Client: The target is UPF0147 protein GQ566_00045, from unclassified Methanosarcinales: MMPMSIKETVEQCNIILDTILNDTSVPRNIRHAADEIKKNLSNENESISFRAATSLNILNKITNDPNMPMHTRTLVWNLASQFEMIAVEE

The starting nanobody, numbered sequentially along its chain, is: DVQLVESGGGLVHPGGSLRLSCAASGRTSSIHAMGWFRQAPGKDREFVAAILRKFGFTYYADSVQGRFTISRDNDKNSVYLQMNSLKPEDTAVYYCAAMTAAADPDTIGNYDYWGRGTQVTVSS

Computed backbone of the complex, before any changes:
């Protein structure tokens, strides 16, 4: 496991978000949340820590969705893990 | 360092329920996620469930989805595994584990600290 820069971490998160957005088996509300997070991460008017914390709040809205596919839950876990680390580090 | 202590294992009939507990002590602020693995006799240790400590997001193995629930109590530095609808194939030693860096939840090598395990036996 290698430490990654914040820039590299955000790039990885965007790849994960695109994977969710492009997967038509994922319910629309979950794909909408992924789109909101992408927009939030692009908001250069806010610190990266603030963007990560806000993105966690968006993920929280979909945490209990019983229709989330297992593959998508793995992706959401990885997003949440990265955002938790970024939100604490700043 | 982090120490993990499991409890709550035992003998139960098929269809029954058990609740496992894992208490963490030491440098618990370093814990990013906690999870459960299990090892049946003669088999490799396999992933069961995990939970992010701060966010509380959960992840389950396919074989236990819908039957097991992982939860946490951060005030007690503890995680729990509620096991319902138990089957003989759930028989195993259950290990609590802790991860300090962001990583995939189902990969044994990503967990830095381990408990000694608690035996769960599902038998008539």
């Amino acid at each position: 496991m290698m430490p990654m820069s914040i820039k590299e971490t955000v790039e990885q998160c965007n790849i994960i978000l695109d994977t969710i957005l492009n997967d038509t088996s994922v319910p629309r509300n979950i794909r909408h949340a992924a789109d909101e997070i992408k927009k939030n991460l692009s908001n250069e008017n806010e610190s990266i820590s603030f963007r990560a914390a806000t993105s966690l709040n968006i993920l929280n809205k979909i945490t209990n969705d019983p229709n989330m596919p297992m593959h998508t839950r793995t992706l959401v876990w990885n997003l949440a893990s990265q955002f938790e680390m970024i939100a604490v580090e700043e | 360092d982090v120490q993990l202590v499991e409890s709550g294992g035992g003998l139960v009939h098929p269809g029954g329920s058990l609740r496992l507990s894992c208490a963490a002590s030491g440098r618990t602020s370093s814990i990013h996620a906690m999870g459960w693995f299990r090892q049946a006799p003669g088999k490799d240790r396999e992933f069961v469930a995990a939970i992010l400590r701060k966010f509380g997001f959960t992840y389950y193995a396919d074989s236990v989805q819908g039957r097991f629930t992982i939860s946490r109590d951060n005030d007690k530095n503890s995680v729990y595994l509620q096991m319902n609808s138990l089957k003989p194939e759930d028989t195993a030693v259950y290990y609590c584990a802790a991860m300090t860096a962001a990583a995939d939840p189902d990969t044994i090598g990503n967990y830095d600290y381990w408990g000694r395990g608690t035996q769960v036996t599902v038998s008539s």

Consultant: Every structure and outcome here reflects a prediction model's view of the interface, not a laboratory measurement.

Client: Suppose someone swaps in F55W, Y59H and P105T. The binder's F55 rests against target L56, L59, N60, A80 and E84. Its Y59 lies on target M70, R73, T74 and W77, hydrogen-bonding to T74, and its P105 also meets W77. Is that an upgrade for binding?

Consultant: No, a large predicted downgrade. The mutant has no reliable placement on the target. Several packing surfaces change together, so no single swap can be blamed.

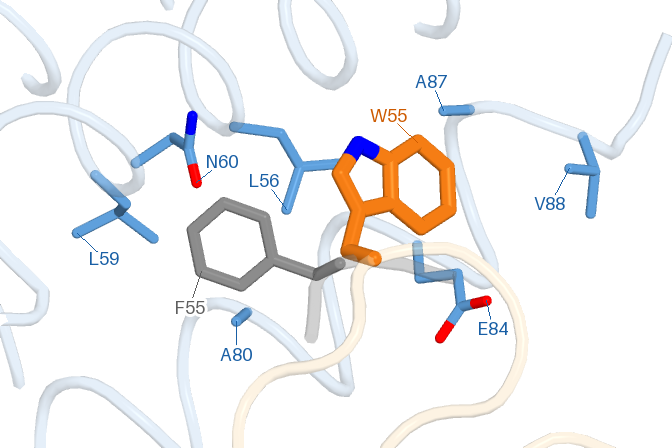
F55W near target L56, N60 and E84, with the old side chain gray, the new one orange and target residues blue. The close-ups each come from a single predicted structure, whose polar contacts are dashed; a bond that most other predictions lack is treated as absent in the text.

Client: Is F57Y bad news for binding? F57, in the binder's CDR2 loop, touches target T63, R73, V76 and W77.

Consultant: No, it is predicted to be neither good nor bad. Tyrosine keeps T63, V76 and W77, and trades R73 for target L59 and A80. The retained ring probably does much the same job. The starting design remains the running best.

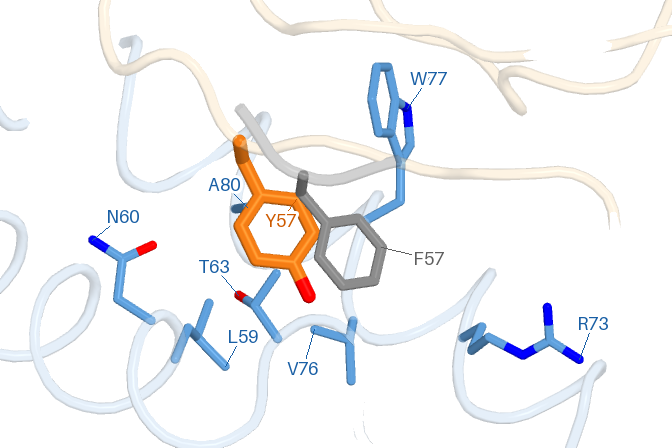
F57Y among target L59, T63, R73, V76, W77 and A80.

Client: After L52I, F57E and A102T, does the binder attach better? Besides F57, this involves L52, which sits against target W77, A80, S81 and E84, and A102, which grazes target S81, Q82 and M85.

Consultant: No, it is predicted to attach far less well, with no dependable pose. Burying glutamate's charge where a ring sat could be costly, though the other swaps may contribute.

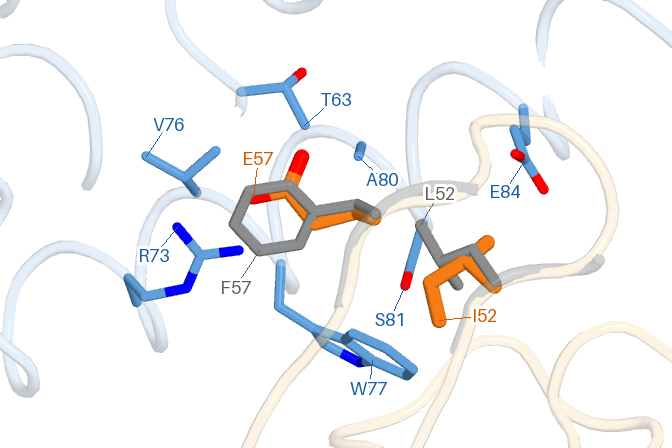
F57E and L52I laid onto the earlier pose, near target T63, W77 and A80.

Client: Would I51N, T58L and P105H be an upgrade? The binder's I51 brushes target W77, P105 leans on it, and T58's backbone hydrogen-bonds to target R73.

Consultant: No, a predicted downgrade, and the placement becomes uncertain. Putting more polar side chains near W77's ring may be unhelpful, but the cause is not isolated.

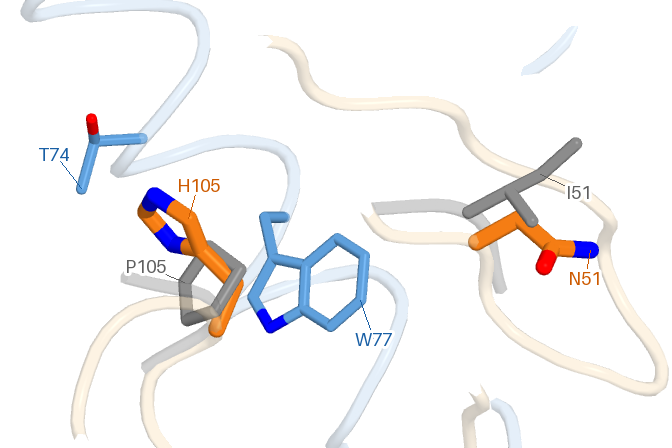
P105H and I51N with target T74 and W77.

Client: Are K54L, F55L and P105F bad news? The binder's K54 lies along target E84 and V88, F55 spans the patch from L56 to E84, and P105 meets W77.

Consultant: Yes, very bad news in the prediction, with no convincing pose. All the replacements are hydrophobic, which suggests that greasiness cannot substitute for fit.

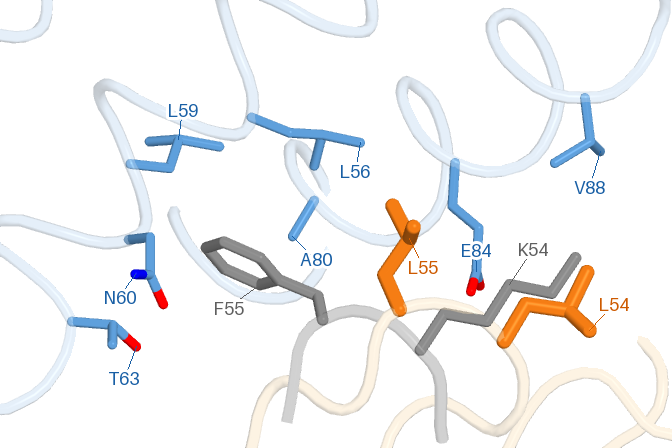
F55L and K54L near target L56, N60, E84 and V88.

Client: Does the binder attach better after L52V, F57L and Y59K? All the old residues touch target W77.

Consultant: No, predicted attachment is much weaker, and no clear pose emerges. Shortening leucine and removing rings may strip away W77's cover, while lysine could bring positive charge near target R73.

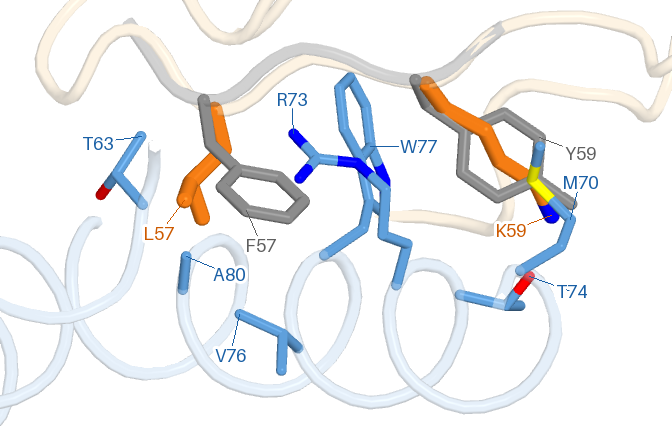
F57L and Y59K laid onto the earlier pose, near target R73, T74 and W77.

Client: Suppose someone swaps in T58V alone, where the binder's backbone bonds to target R73. An upgrade?

Consultant: No, the prediction is more of a wash. Valine only skims target T63, and the R73 bond disappears, so that bond apparently matters little. The swap is not kept.

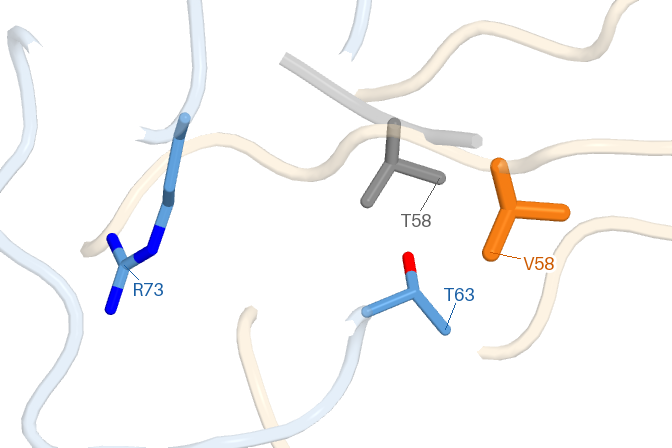
T58V with target T63 and R73.

Client: Is L52G bad news? That leucine nestles against target W77, A80, S81 and E84.

Consultant: Yes, predicted binding is worse, and the pose is no longer trustworthy. Glycine removes the side chain and loosens the backbone, so leucine probably supplies useful packing or steadies CDR2.

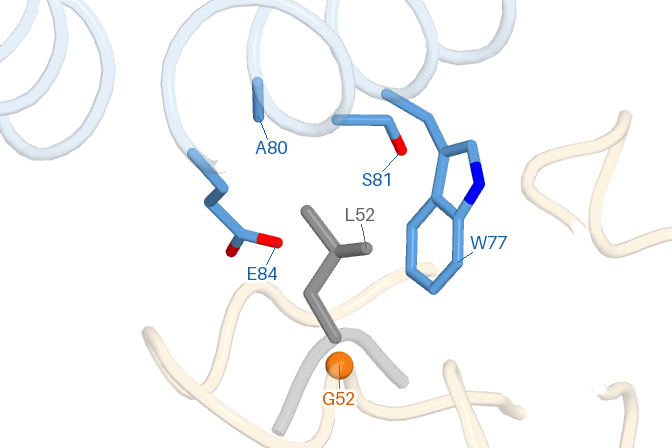
L52G beside target W77, A80, S81 and E84.

Client: After R53W, F57V and D106G, does it attach better? The binder's R53 and D106 have no lasting target contact, while F57 sits among target T63, R73, V76 and W77.

Consultant: Yes, it is predicted to attach better, and this mutant becomes the running best. W53's backbone hydrogen-bonds to target E84, V57 touches target N60, and G106 grazes W77.

Elsewhere, the binder's framework residue F47 takes up packing on W77 as its A33 and A50 let go. Its H32 shifts its packing from target S81 to E84 and gains a bond to S81's backbone. The binder seems to have reseated itself, though no one swap can take the credit.

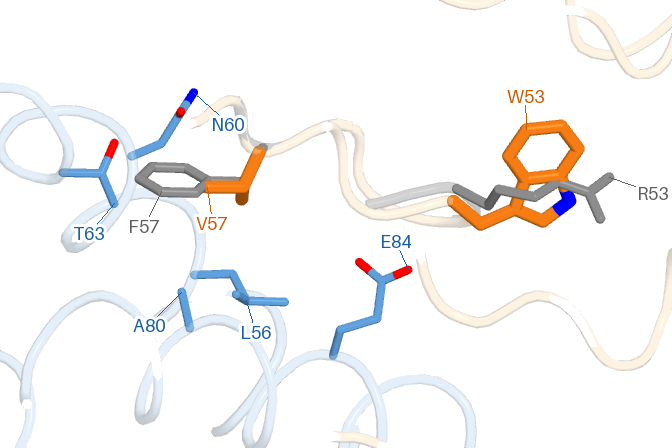
F57V and R53W near target L56, N60 and E84, with the old binder laid onto the new pose.

Client: Would Y59F be an upgrade on that? The binder's Y59 now rests on target W77 and hydrogen-bonds to the backbone of W77 and S81.

Consultant: Yes, a large predicted upgrade, and the new running best. Phenylalanine gives up the hydrogen bonding and fits against target T63, W77 and A80. Only a hydroxyl is removed, so the likely explanation is that a plain ring settles better into this largely nonpolar spot. A hydrogen bond need not repay the cost of burying a polar group.

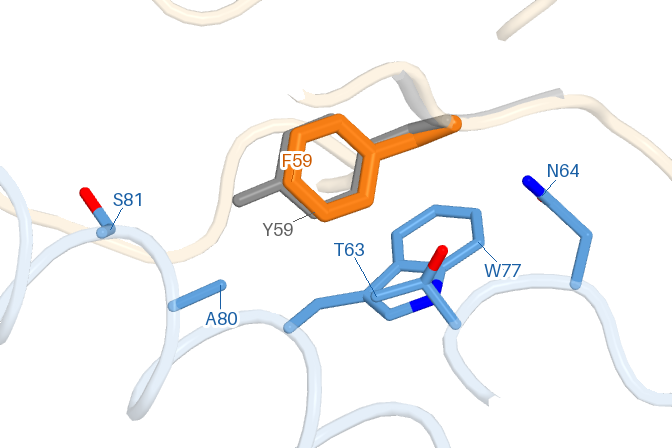
Y59F among target T63, W77, A80 and S81.

Client: Are F55S, T58Q and D104P bad news? The binder's F55 now touches target L56, E84 and A87, with a backbone bond to E84. T58's backbone bonds to target T63 and N64, and D104, in CDR3, brushes target T74, W77 and N78.

Consultant: No, they are predicted to be good news, and all join the running best. S55 keeps the backbone bond and adds its hydroxyl as a partner for E84. Q58 retains the backbone bond to N64, and P104 rests on N78. Serine suits a carboxylate, and proline may stiffen CDR3, but their shares cannot be separated.

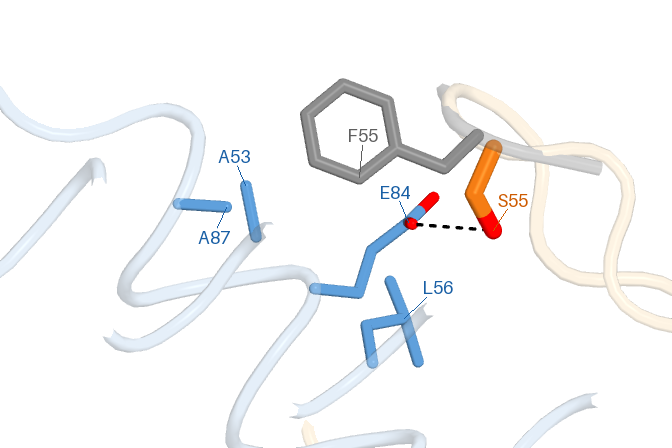
F55S near target L56, E84 and A87.

Client: Does it attach better after L52I, F59Y and P104L? The binder's L52 meets target A80, S81 and E84, F59 meets T63, W77 and A80, and P104 meets N78.

Consultant: No, far less well in the prediction, with no settled pose. Restoring the hydroxyl at 59 is the leading suspect, since removing it alone helps so much.

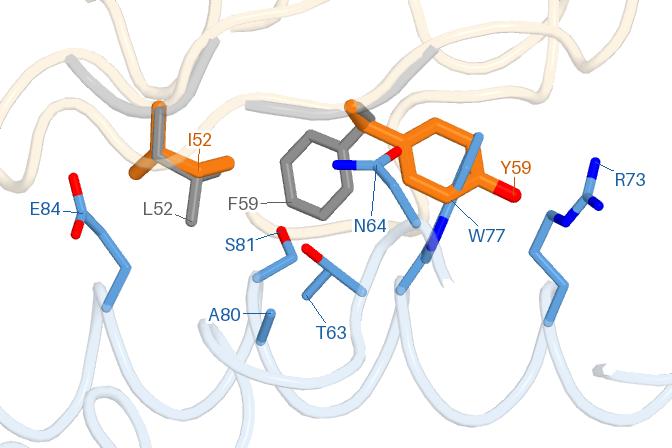
F59Y and L52I laid onto the earlier pose, near target T63, W77, A80 and E84.

Client: Suppose someone swaps in S55L, F59Y and P104V. The binder's S55 bonds to target E84, F59 lies between T63, W77 and A80, and P104 touches N78. An upgrade?

Consultant: No, a steep predicted downgrade. L55 packs against target L56, E84 and V88 but has no side-chain bond to E84. V104 touches target T74 and N78, while Y59 loses T63.

The binder's P105 gains target S81, but its L52 leaves A80, V57 leaves N60, and Q65 loses its bond to N64's backbone. The new packing seems to come at the expense of the overall fit.

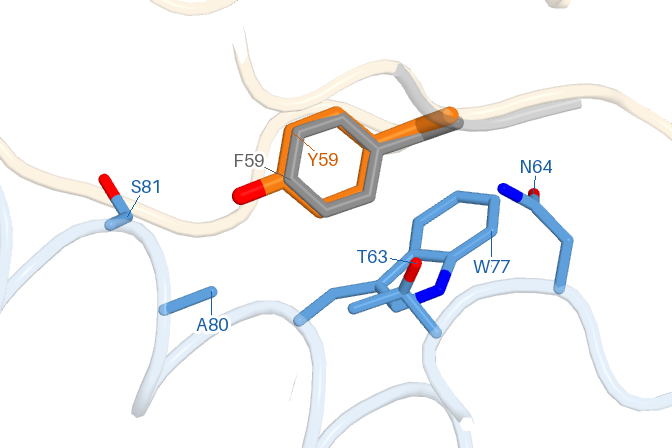
F59Y with target T63, W77, A80 and S81.

Client: Are S55T, Q58R and F59Y bad news? The binder's S55 holds target E84, Q58's backbone holds N64, and F59 lies against T63, W77 and A80.

Consultant: Yes, predicted binding falls sharply, and the placement is unreliable. Tyrosine at 59 is again a plausible cause, so this says little about threonine or arginine individually.

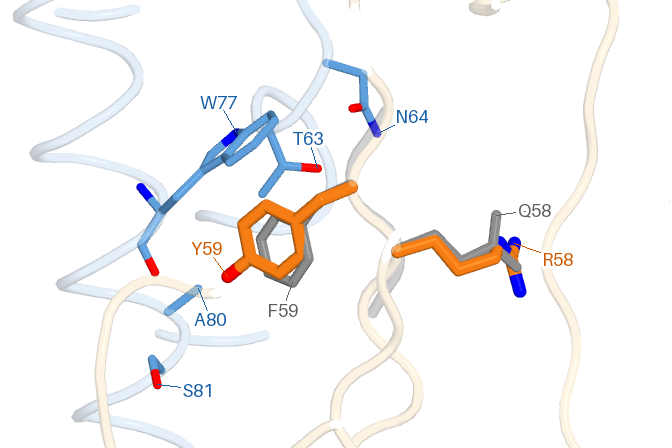
F59Y and Q58R laid onto the earlier pose, near target T63, N64 and W77.

Client: After L52F, S55D and F59W, does it attach better? The binder's L52 and F59 both touch target A80, and S55 bonds to E84.

Consultant: No, it is expected to attach much less well, without a credible pose. Larger rings may crowd A80, and aspartate would put negative charge beside E84.

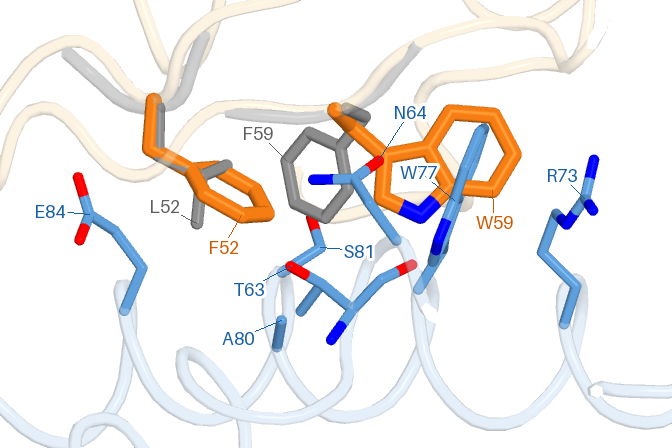
F59W and L52F laid onto the earlier pose, near target W77, A80 and E84.

Client: Would K54L, V57F and A103F be an upgrade? The binder's K54 touches target V88 and bonds through its backbone to E84. V57 meets target L56 and N60, and A103's backbone bonds to S81.

Consultant: No, a predicted downgrade. L54 and F103 preserve the old contacts, and F57 additionally reaches target L59, T63 and A80. However, the binder's F59 loses T63, and the backbone bonds from W53 to E84 and Q58 to N64 vanish. The added ring may compete with F59 for space.

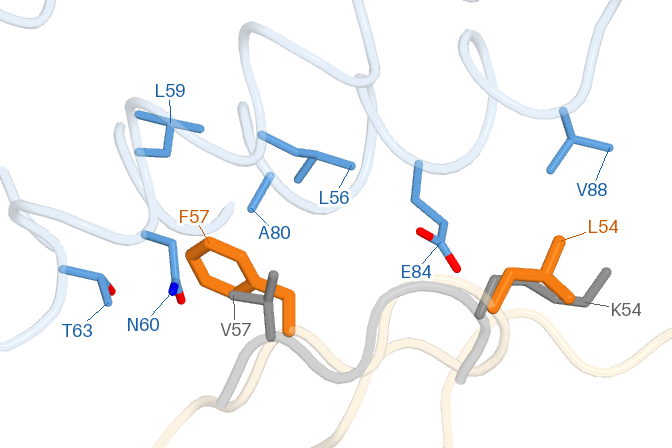
V57F and K54L near target L56, N60, T63, E84 and V88.

Client: Is S55N bad news? That serine bonds to target E84 through backbone and side chain.

Consultant: Yes, it is predicted to be bad news. Asparagine keeps that bonding and adds packing on target L56 and E84, while the binder's Q65 loses its bond to target N64's backbone. A small shift in seating is possible, but the local contacts do not explain the drop.

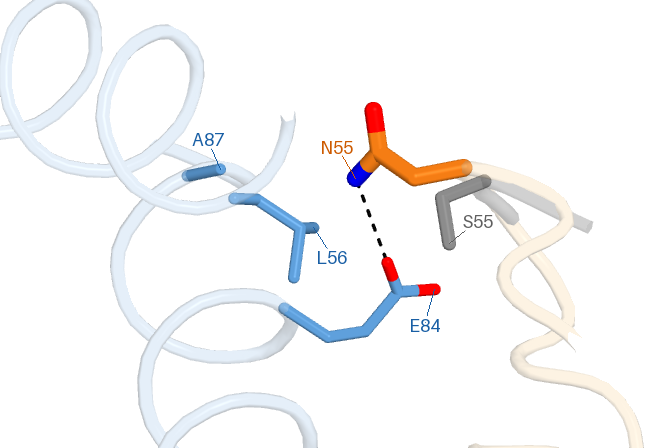
S55N beside target L56, E84 and A87.

Client: Which design is best overall?

Consultant: The one carrying R53W, F55S, F57V, T58Q, Y59F, D104P and D106G. It is predicted to bind far better than the start, with a confidently modelled interface: DVQLVESGGGLVHPGGSLRLSCAASGRTSSIHAMGWFRQAPGKDREFVAAILWKSGVQFYADSVQGRFTISRDNDKNSVYLQMNSLKPEDTAVYYCAAMTAAAPPGTIGNYDYWGRGTQVTVSS

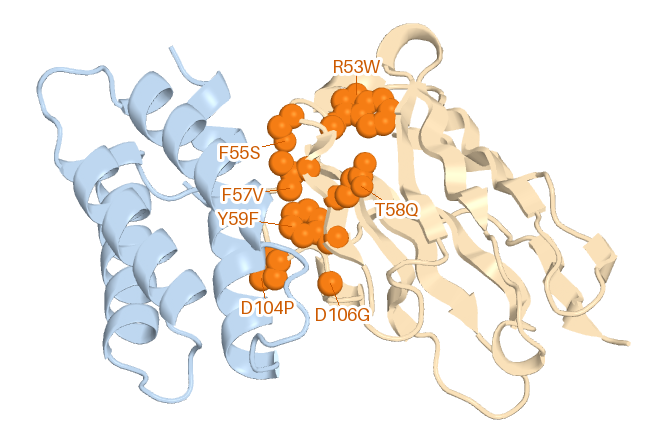
The final complex, with the target pale blue, the binder pale orange and side chains that differ from the start as orange spheres.

Client: What does this target want from a binder?

Consultant: The predictions favor nonpolar cover around target W77 and A80, supplied by the binder's F47, L52, F59 and P105. Phenylalanine over tyrosine at 59 is the clearest preference. Target E84 takes hydrogen bonds from the backbone of binder residues 53 to 55 and from the serine at 55, which fares better than asparagine.

Around that core, the binder's H32, A102 and A103 hold the stretch around target S81 and Q82. Its Q58, Y60 and Q65 bond to target N64, and its D62 forms a salt bridge with target R73. Compact V57 and rigid P104 appear to suit this pose, though each arrives alongside other swaps.

The predictions argue against a hydroxyl at 59 or glycine at 52 and, less certainly, against acid facing target E84 or extra bulk crowding F59.